Target, small ribosomal subunit protein bS6 from Thermodesulfobacteriota: MELRYYDTFYLLHPDLNDEERQAISEKLQNIVVESGGQVVKIDPWPLKKLAYKVQKQSHGYYVTMEYGAPSDALEEITRNLRLDENVMKFLTTKLSDAFDPALIAESREASSPEETAGEAAAPAESGEGE

Starting binder, a 76-residue minibinder: QLDLEAYDLEDPDAVYNLDQVYEMFMVGRHIKDERFIRTFERAFKRSIEYYKKIGDKLMLEKSKIYFEEFLKAVAQ

Predicted starting complex, target first:
């Protein structure tokens, strides 16, 4: 029942195309959602050169996933990452003992950029259409 | 507090596997992206916190050594 806040950071094989990388991310997101958790963010990186070869590869795609989940979902996420041959390395870090979507939304509102966008929902934002 | 990462003590890929954290950092140690740096700073600090909490002096010292290596690499 209690959700914890996590960041899972993983490195994907460079030969994967966009669809294959997305499928891996979707599988992990489904595990989070089915456990009663919530995905906050998925941040795929462009191809990066590595300092040394991993599984004979000199490059890879990093992905960051921030999510809230119960601890047993973390075990399943870890198992899926370890068993997938296209995941070359991964690391999960606990960001907080408590995950609350309302607290996350409040933190994002501290900068209030969407408040400006919400007020500018009037069509005049672009202004060029007149 | 034995946090949730301790549940994976038998798993070499667990969140608090210190050698895994260090190896993952070293693969990308040249990356200057703040997201990368922040990820590993958190991970090393969590290791120090964990081993201090459970009283494992050997692993605490190892965690501190790895964190110092991390700080040197970032400062370059």
């Amino acid at each position: 029942m209690e959700l914890r806040y996590y960041d899972t950071f993983y490195l994907l094989h460079p030969d994967l195309n966009d669809e294959e990388r997305q499928a891996i991310s979707e599988k992990l997101q489904n595990i989070v959602v089915e456990s009663g958790g919530q995905v906050v963010k998925i941040d795929p990186w462009p191809l990066k050169k590595l300092a040394y070869k991993v599984q004979k590869q000199s490059h890879g795609y990093y992905v960051t996933m921030e999510y809230g989940a119960p601890s047993d979902a973390l075990e399943e996420i870890t198992r899926n990452l370890r068993l997938d041959e296209n995941v070359m390395k991964f690391l999960t870090t606990k960001l907080s003992d408590a995950f609350d979507p309302a607290l996350i939304a409040e933190s994002r509102e501290a900068s209030s950029p969407e408040e400006t966008a919400g007020e500018a929902a009037a069509p005049a934002e672009s202004g060029e259409g007149e | 507090q034995l946090d949730l990462e301790a549940y994976d003590l038998e798993d070499p890929d667990a969140v608090y596997n210190l050698d895994q954290v260090y190896e993952m950092f070293m693969v990308g140690r040249h990356i200057k992206d703040e997201r990368f740096i922040r990820t590993f700073e958190r991970a090393f600090k969590r290791s120090i916190e964990y081993y201090k909490k459970i009283g494992d002096k050997l692993m605490l010292e190892k965690s501190k050594i790895y964190f110092e290596e991390f700080l040197k690499a970032v400062a370059q």

The site lies mainly on the target's β-strands, where F9, Y62 and L91 offer a nonpolar surface, bordered by charged D7, D43, K89 and K94 and by loop residues W45 and L50 to V54. The binder meets it with helices 3 and 4 and the loop between them.

Nothing here is measured in a lab: every structure and every effect comes from computation. Each candidate adds mutations to the reference, the best binder so far, and is compared with it. Mutated positions are always the binder's.

Does Y16K+R35A reduce the binder's predicted affinity? Y16 in helix 2 has no steady contact, while R35 in helix 4 forms a salt bridge with target D43 and lies against target W45.

Prediction: Yes, affinity seems to fall sharply, and no reliable pose emerges. Alanine can replace neither arginine's charge nor its reach, though Y16K may share the blame.

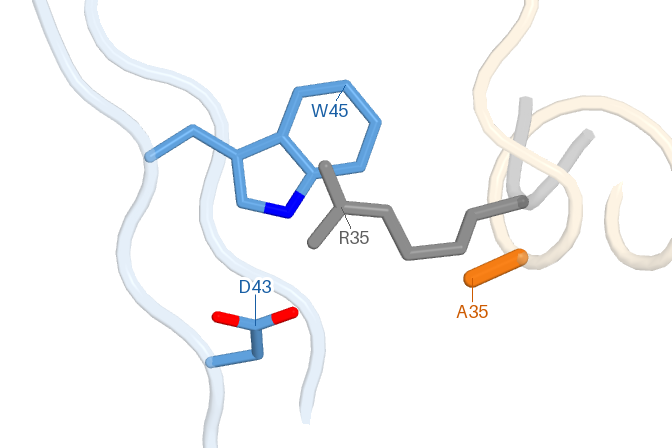
R35A beside target D43 and W45, with the old side chain gray, the new one orange and target residues blue. These views use one predicted model apiece and draw its polar contacts as dashes; only those that persist from model to model count as bonds in the text.

Say we engineer Y7L+D11A+V21L+R35M into the binder. Y7 and D11 have no steady partners, V21 in helix 3 touches target L91, and R35 pairs with target D43. Gain, loss, or no real change in predicted binding?

Prediction: A large loss. L21 still reaches target L91, but M35 only grazes target K41, and the binder shifts, breaking its H30 hydrogen bond to the backbone of target K49. The missing salt bridge is one plausible cause.

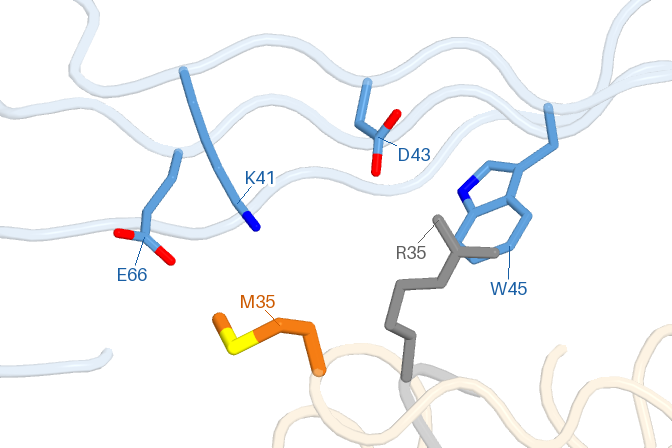
R35M with target K41, D43, W45 and E66.

Could you tell me whether E5N+M24G+H30P+R35E loses or gains predicted affinity? E5 has no steady contact, M24 in helix 3 rests on target F9, K89 and F90, loop residue H30 meets target K49 to A51, and R35 pairs with target D43.

Prediction: It loses heavily, with no dependable pose. Glycine removes packing, proline restricts the loop and glutamate reverses a charge, and any of these could be responsible.

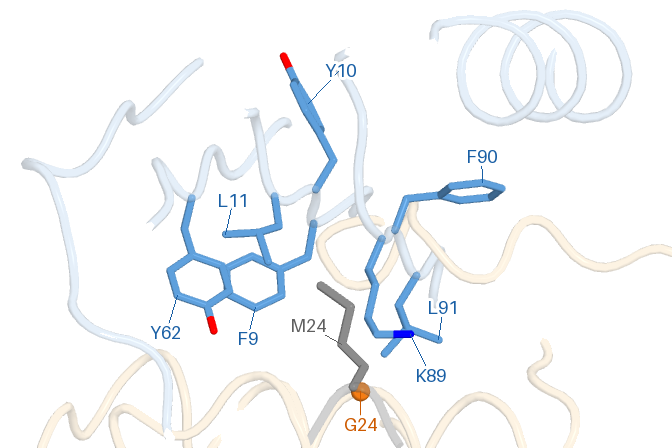
M24G, laid onto the reference pose, near target F9, K89 and F90.

Does V27M lower predicted affinity? V27 in helix 3 nestles among target L50, Y52, V54 and K89, with a backbone hydrogen bond to target A51.

Prediction: No, affinity seems steady, and the reference stays. In a shifted pose, M27 keeps all those partners except target L50. Methionine is probably flexible enough to adapt.

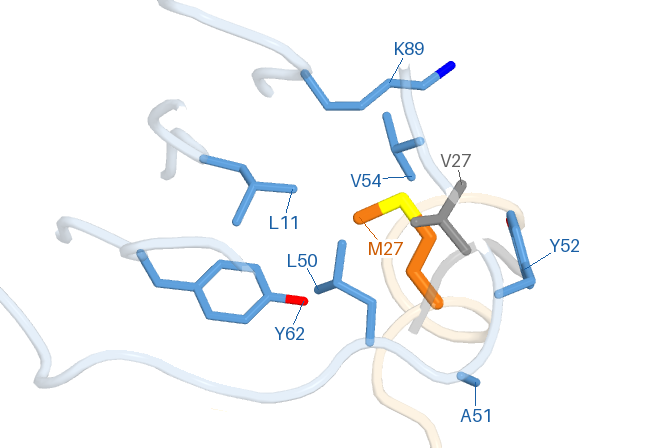
V27M among target L50, A51, Y52, V54 and K89.

Say we put V27F into that same nook by the target's loop. Gain, loss, or no real change in modelled binding?

Prediction: Loss. F27 has the same partners as methionine, but binder E23 loses its hydrogen bond to target Y52, and binder R29 leaves target A51. A rigid ring may be harder to accommodate.

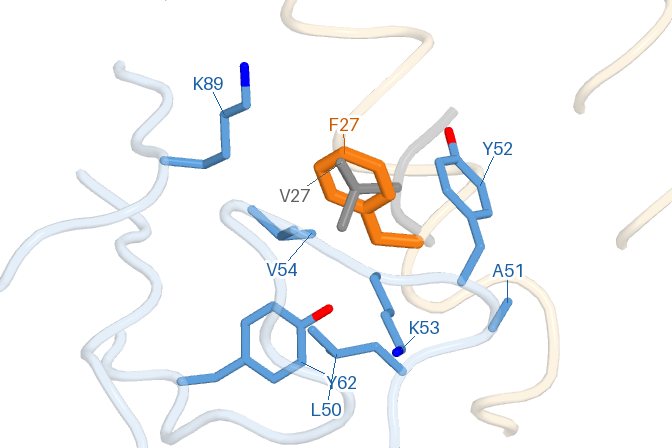
V27F among target L50, A51, Y52, V54 and K89.

I'd be grateful to know whether I31A loses or gains predicted affinity. I31, in the loop between helices 3 and 4, leans on target Y62.

Prediction: It loses a great deal, and the pose becomes uncertain. Alanine is probably too short to cover the tyrosine or brace the binder's loop.

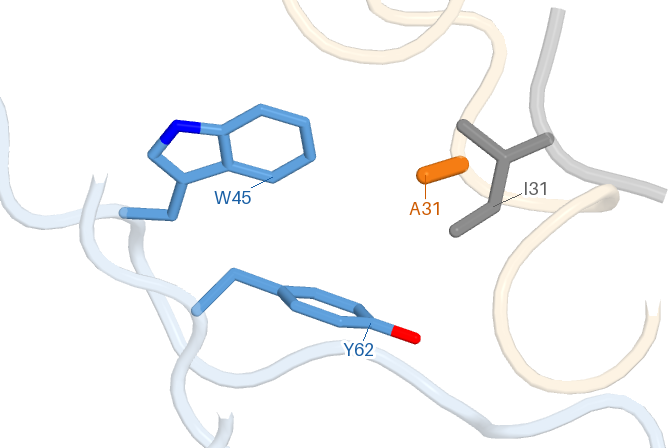
I31A near target W45 and Y62.

Does T39S weaken predicted binding? T39 in helix 4 sits against target F9.

Prediction: Yes, affinity seems to drop steeply. S39 hydrogen-bonds to target D7 instead, and the binder moves, losing its H30 contacts with target K49 and L50. Threonine's methyl group against the ring appears to be worth more than the new polar bond.

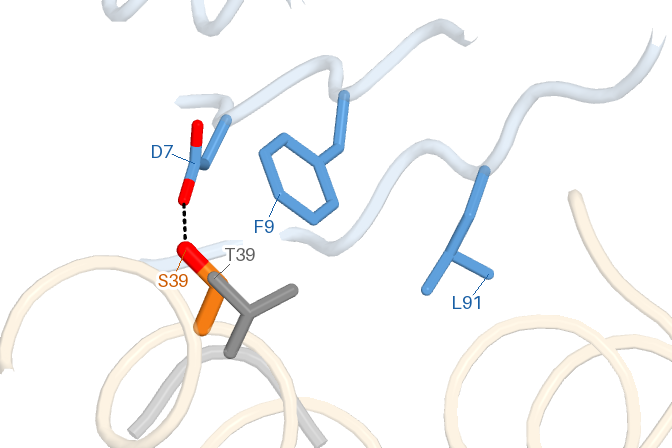
T39S with target D7, F9 and L91.

Suppose we introduce D13W+E23V+V27Y+R29W. D13 has no steady contact, E23 in helix 3 forms a salt bridge with target K89, V27 fills its nook, and loop residue R29 touches target A51. Gain, loss, or no real change in predicted binding?

Prediction: A large loss, with no trustworthy pose. Removing a salt bridge while crowding rings against the target's loop may be the trouble, though the effects cannot be separated.

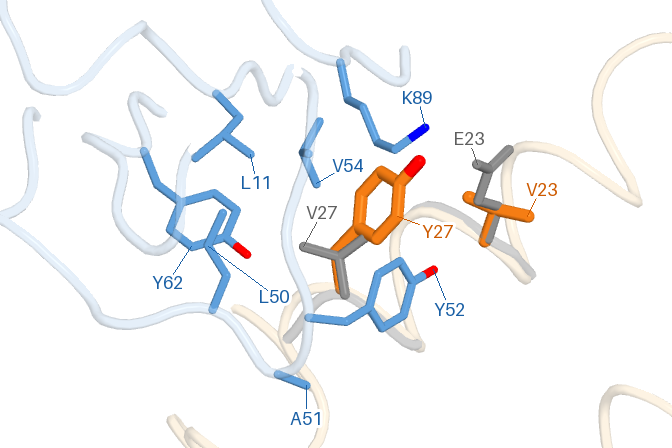
V27Y and E23V, laid onto the reference pose, near target Y52, V54 and K89.

Can you say whether V15L loses or gains predicted affinity? V15 in helix 2 has no steady target contact.

Prediction: Neither, so it is not kept. The longer leucine reaches target L74 and T92, but this peripheral packing apparently adds little by itself.

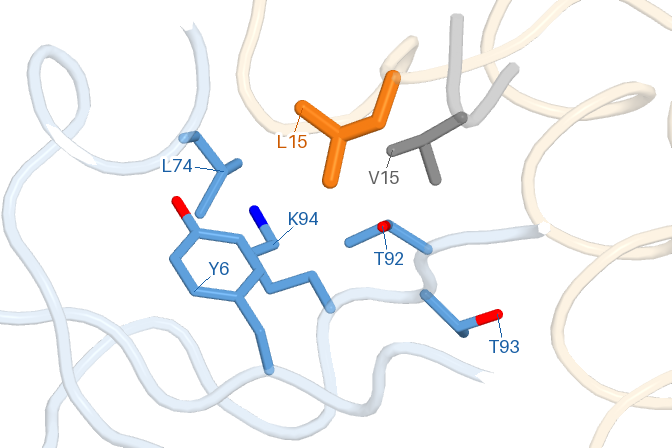
V15L near target Y6, L74 and T92.

Does V15L+K52E reduce predicted affinity? Like V15, K52 in helix 4 has no steady target partner.

Prediction: No, affinity seems to increase, and this becomes the reference. L15 touches target Y6 and L74, and binder R46 gains target T93. Since V15L alone is neutral, K52E seems to contribute, perhaps only alongside it. E52 has no steady contact to explain why.

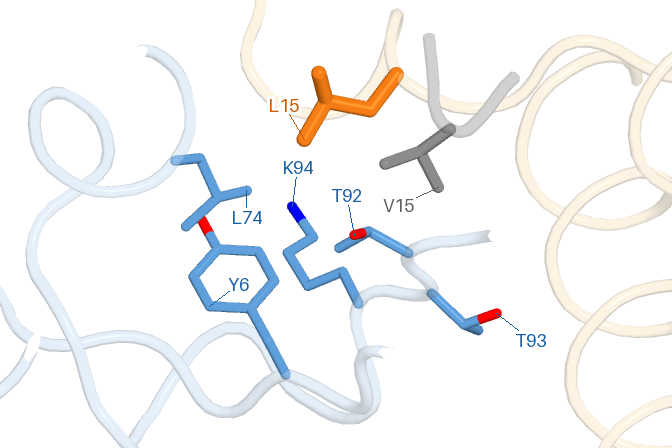
V15L beside target Y6, L74 and T92.

Say we engineer in R35E+A43S. R35 engages target D43 and W45, and A43 in helix 4 just brushes target L91 and T93. Gain, loss, or no real change in computed binding?

Prediction: Loss. S43 hydrogen-bonds to target T93 and E35 pairs with target K41. However, E35 also sits near the negative target D43, and repulsion may outweigh those gains.

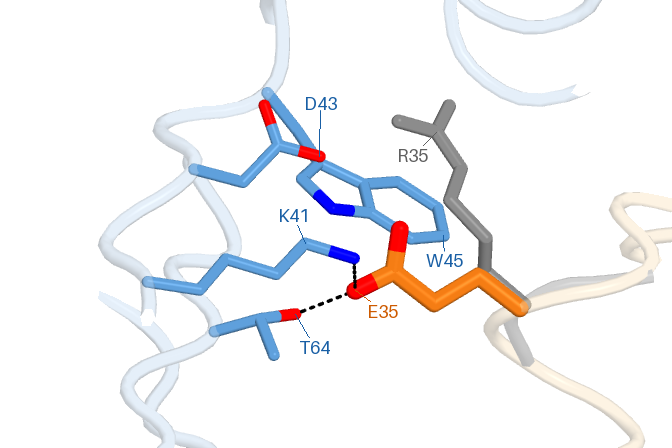
R35E with target K41, D43 and W45, the old binder laid onto the new pose.

Please tell me whether E5K+V27Q+I31A+R35E loses or gains predicted affinity. E5 has no steady partner, V27 sits by the target's loop, I31 covers target Y62, and R35 pairs with target D43.

Prediction: It loses badly, and no convincing pose appears. I31A, damaging alone in the starting binder, could suffice. A polar Q27 and a reversed charge at binder position 35 may add to it.

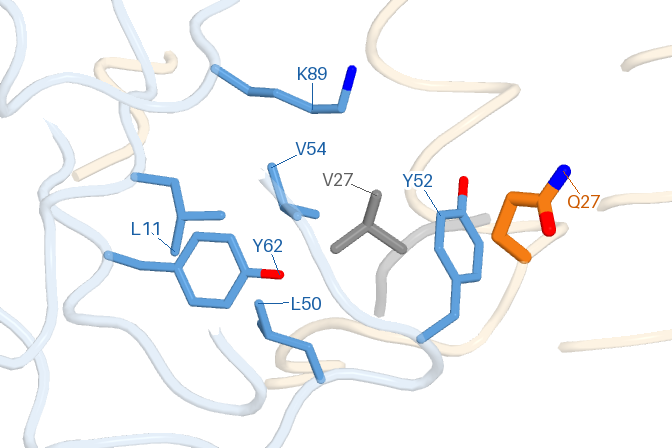
V27Q, laid onto the reference pose, near target L50, Y52, V54 and K89.

Does D13P reduce predicted affinity? In the current reference, D13 in helix 2 forms a salt bridge with target K94 but lies near target D97.

Prediction: No, affinity seems to rise, giving a new reference. P13 has no steady contact, but the pose shifts and binder D11 takes over the bridge to target K94. The gain may come from keeping that pairing without the repulsion from target D97.

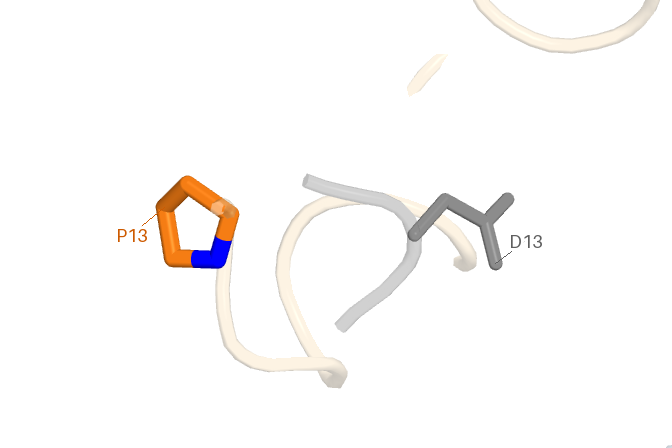
D13P, the old binder laid onto the new pose, with no target residue close enough to draw.

Say we make Q20L+F40W. Q20 in helix 3 hydrogen-bonds to the backbone of target F90, and F40 in helix 4 contacts target F9 and L91. Gain, loss, or no real change in predicted binding?

Prediction: A large loss. L20 touches target L91 but cannot make the hydrogen bond. W40 keeps both partners, yet binder M24 loses target F9 and Y10, suggesting that the larger ring may displace its neighbor.

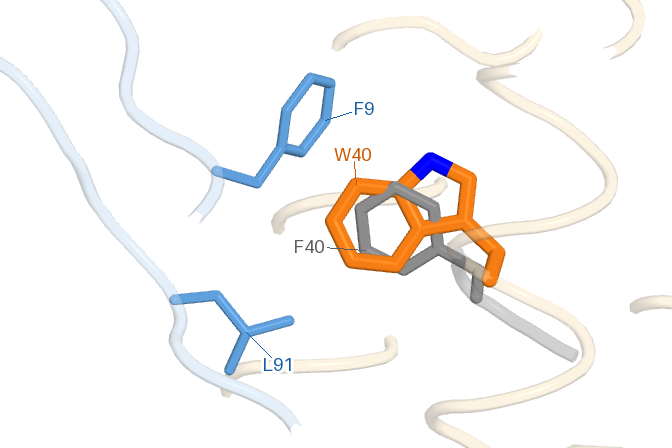
F40W against target F9 and L91.

I'd be thankful to hear whether M24V+I31L loses or gains predicted affinity. M24 now spans target F9, Y10, Y62, K89 and F90, and I31 touches target Y62.

Prediction: It loses substantially. L31 retains target Y62 and adds target K48, but V24 reaches only target F9. The shorter side chain at the center is the likelier cause.

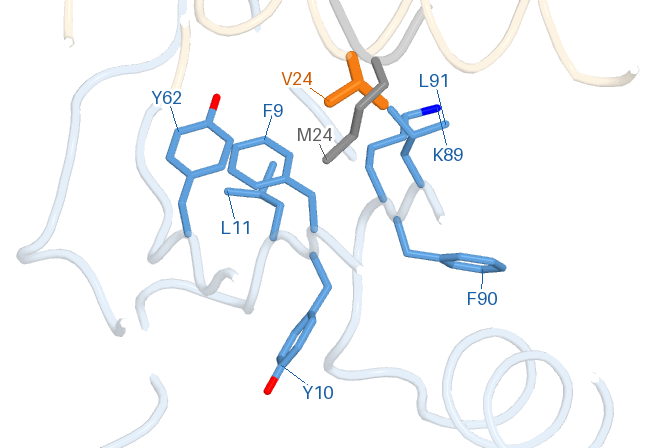
M24V near target F9, Y10, Y62, K89 and F90.

Does L15F+E23I+F36H+F40V lower predicted affinity? L15 touches target L74 and T92, and E23 pairs with target K89. In helix 4, F36 lies against target F9, W45 and Y62, and F40 against target F9 and L91.

Prediction: Yes, affinity seems to plunge, leaving no reliable pose. Giving up a salt bridge and two central phenylalanines at once probably costs too much.

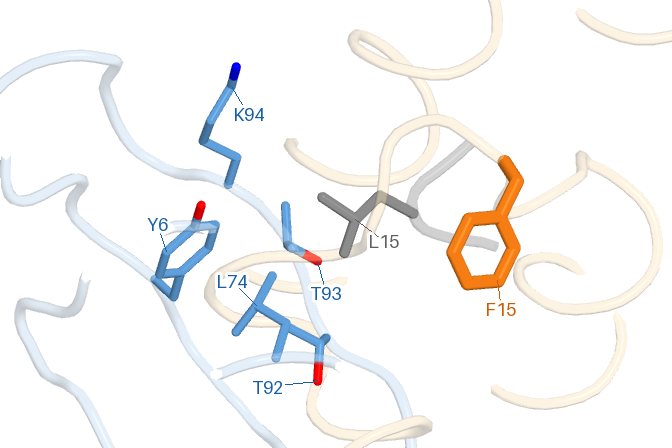
L15F, laid onto the reference pose, near target Y6, L74 and T92.

Suppose we build M24V+R35E, changing the methionine over target F9 and the arginine paired with target D43. Gain, loss, or no real change in modelled binding?

Prediction: A large loss. V24 keeps only target F9 and K89. E35 touches target W45 and pairs with target K41, but again lies close to target D43. Thinner packing and charge repulsion may both count.

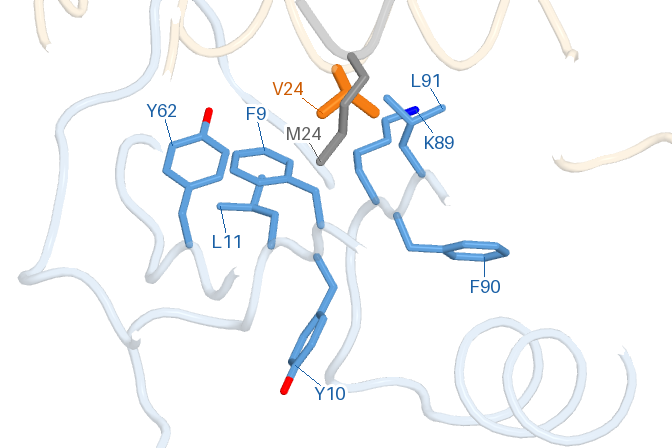
M24V near target F9, K89 and F90.

Could you tell me whether P13D+Q20N+T39I+F40I loses or gains predicted affinity? P13 has no steady contact, Q20 bonds to the backbone of target F90, T39 touches target F9, and F40 touches target F9 and L91.

Prediction: It gains and becomes the reference. N20 preserves the hydrogen bond, I39 covers target F9 and T64, and the restored D13 has no steady partner. I40 only skims target L91, which binder M24 and A43 now contact. Redistributing nonpolar bulk may improve the fit, but no single mutation can take the credit.

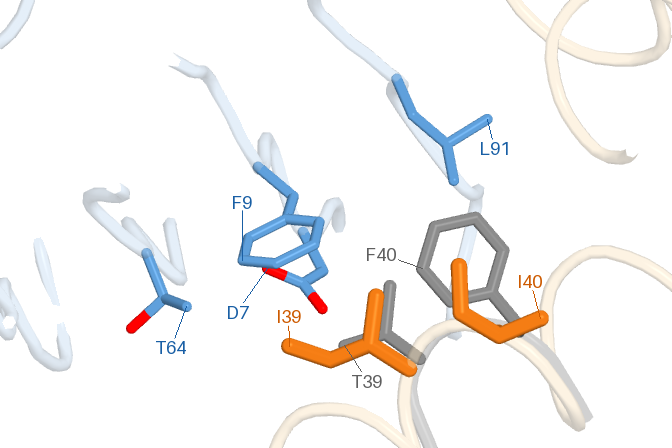
T39I and F40I with target D7, F9, T64 and L91.

Does I39Y reduce predicted affinity? I39 rests on target F9 and T64.

Prediction: Yes, affinity seems to fall a long way. Y39 touches target D7, F9, L91 and T93 and makes backbone hydrogen bonds, but it leaves target T64, and binder A43 loses target L91. Despite the added contacts, the ring may be too bulky here.

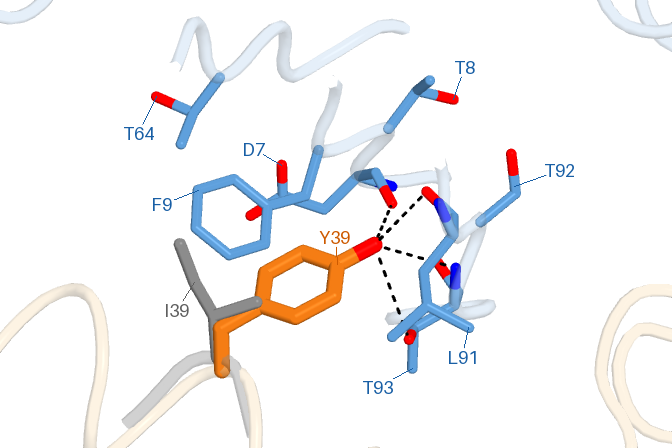
I39Y among target D7, F9, T64, L91 and T93.

The best design carries V15L+Q20N+T39I+F40I+K52E, has a confidently modelled interface, and is predicted to bind far better than the start: QLDLEAYDLEDPDALYNLDNVYEMFMVGRHIKDERFIRIIERAFKRSIEYYEKIGDKLMLEKSKIYFEEFLKAVAQ

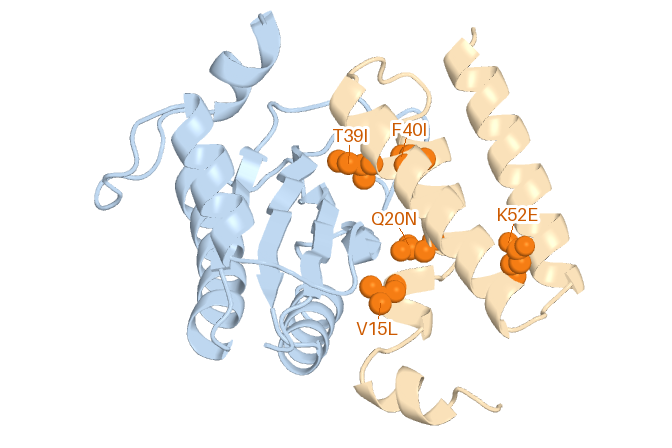
The final complex, with the target pale blue, the binder pale orange, and side chains that differ from the start as orange spheres.

What does this target want from a binder? The predictions favor well-fitted nonpolar side chains over target F9, Y62 and L91: a long methionine at binder position 24, an aliphatic residue larger than alanine at 31, phenylalanine at 36, and threonine or isoleucine at 39, the latter tried only together with I40. Valine or flexible methionine suits binder position 27, beside the target's loop.

Around that center, the favored designs keep binder R35 opposite target D43, binder E23 opposite target K89, and an amide at binder position 20 for the backbone of target F90, though none of these is tested alone. At the edge, binder L15 with E52 is favored, and in the final model binder E10 pairs with target R4 and K94.

The predictions argue against alanine at binder position 31, serine or tyrosine at 39, and a ring at 27. With less certainty, they also discourage shortening binder M24, replacing binder R35, or putting tryptophan at binder position 40. Extra contacts alone do not ensure better predicted binding.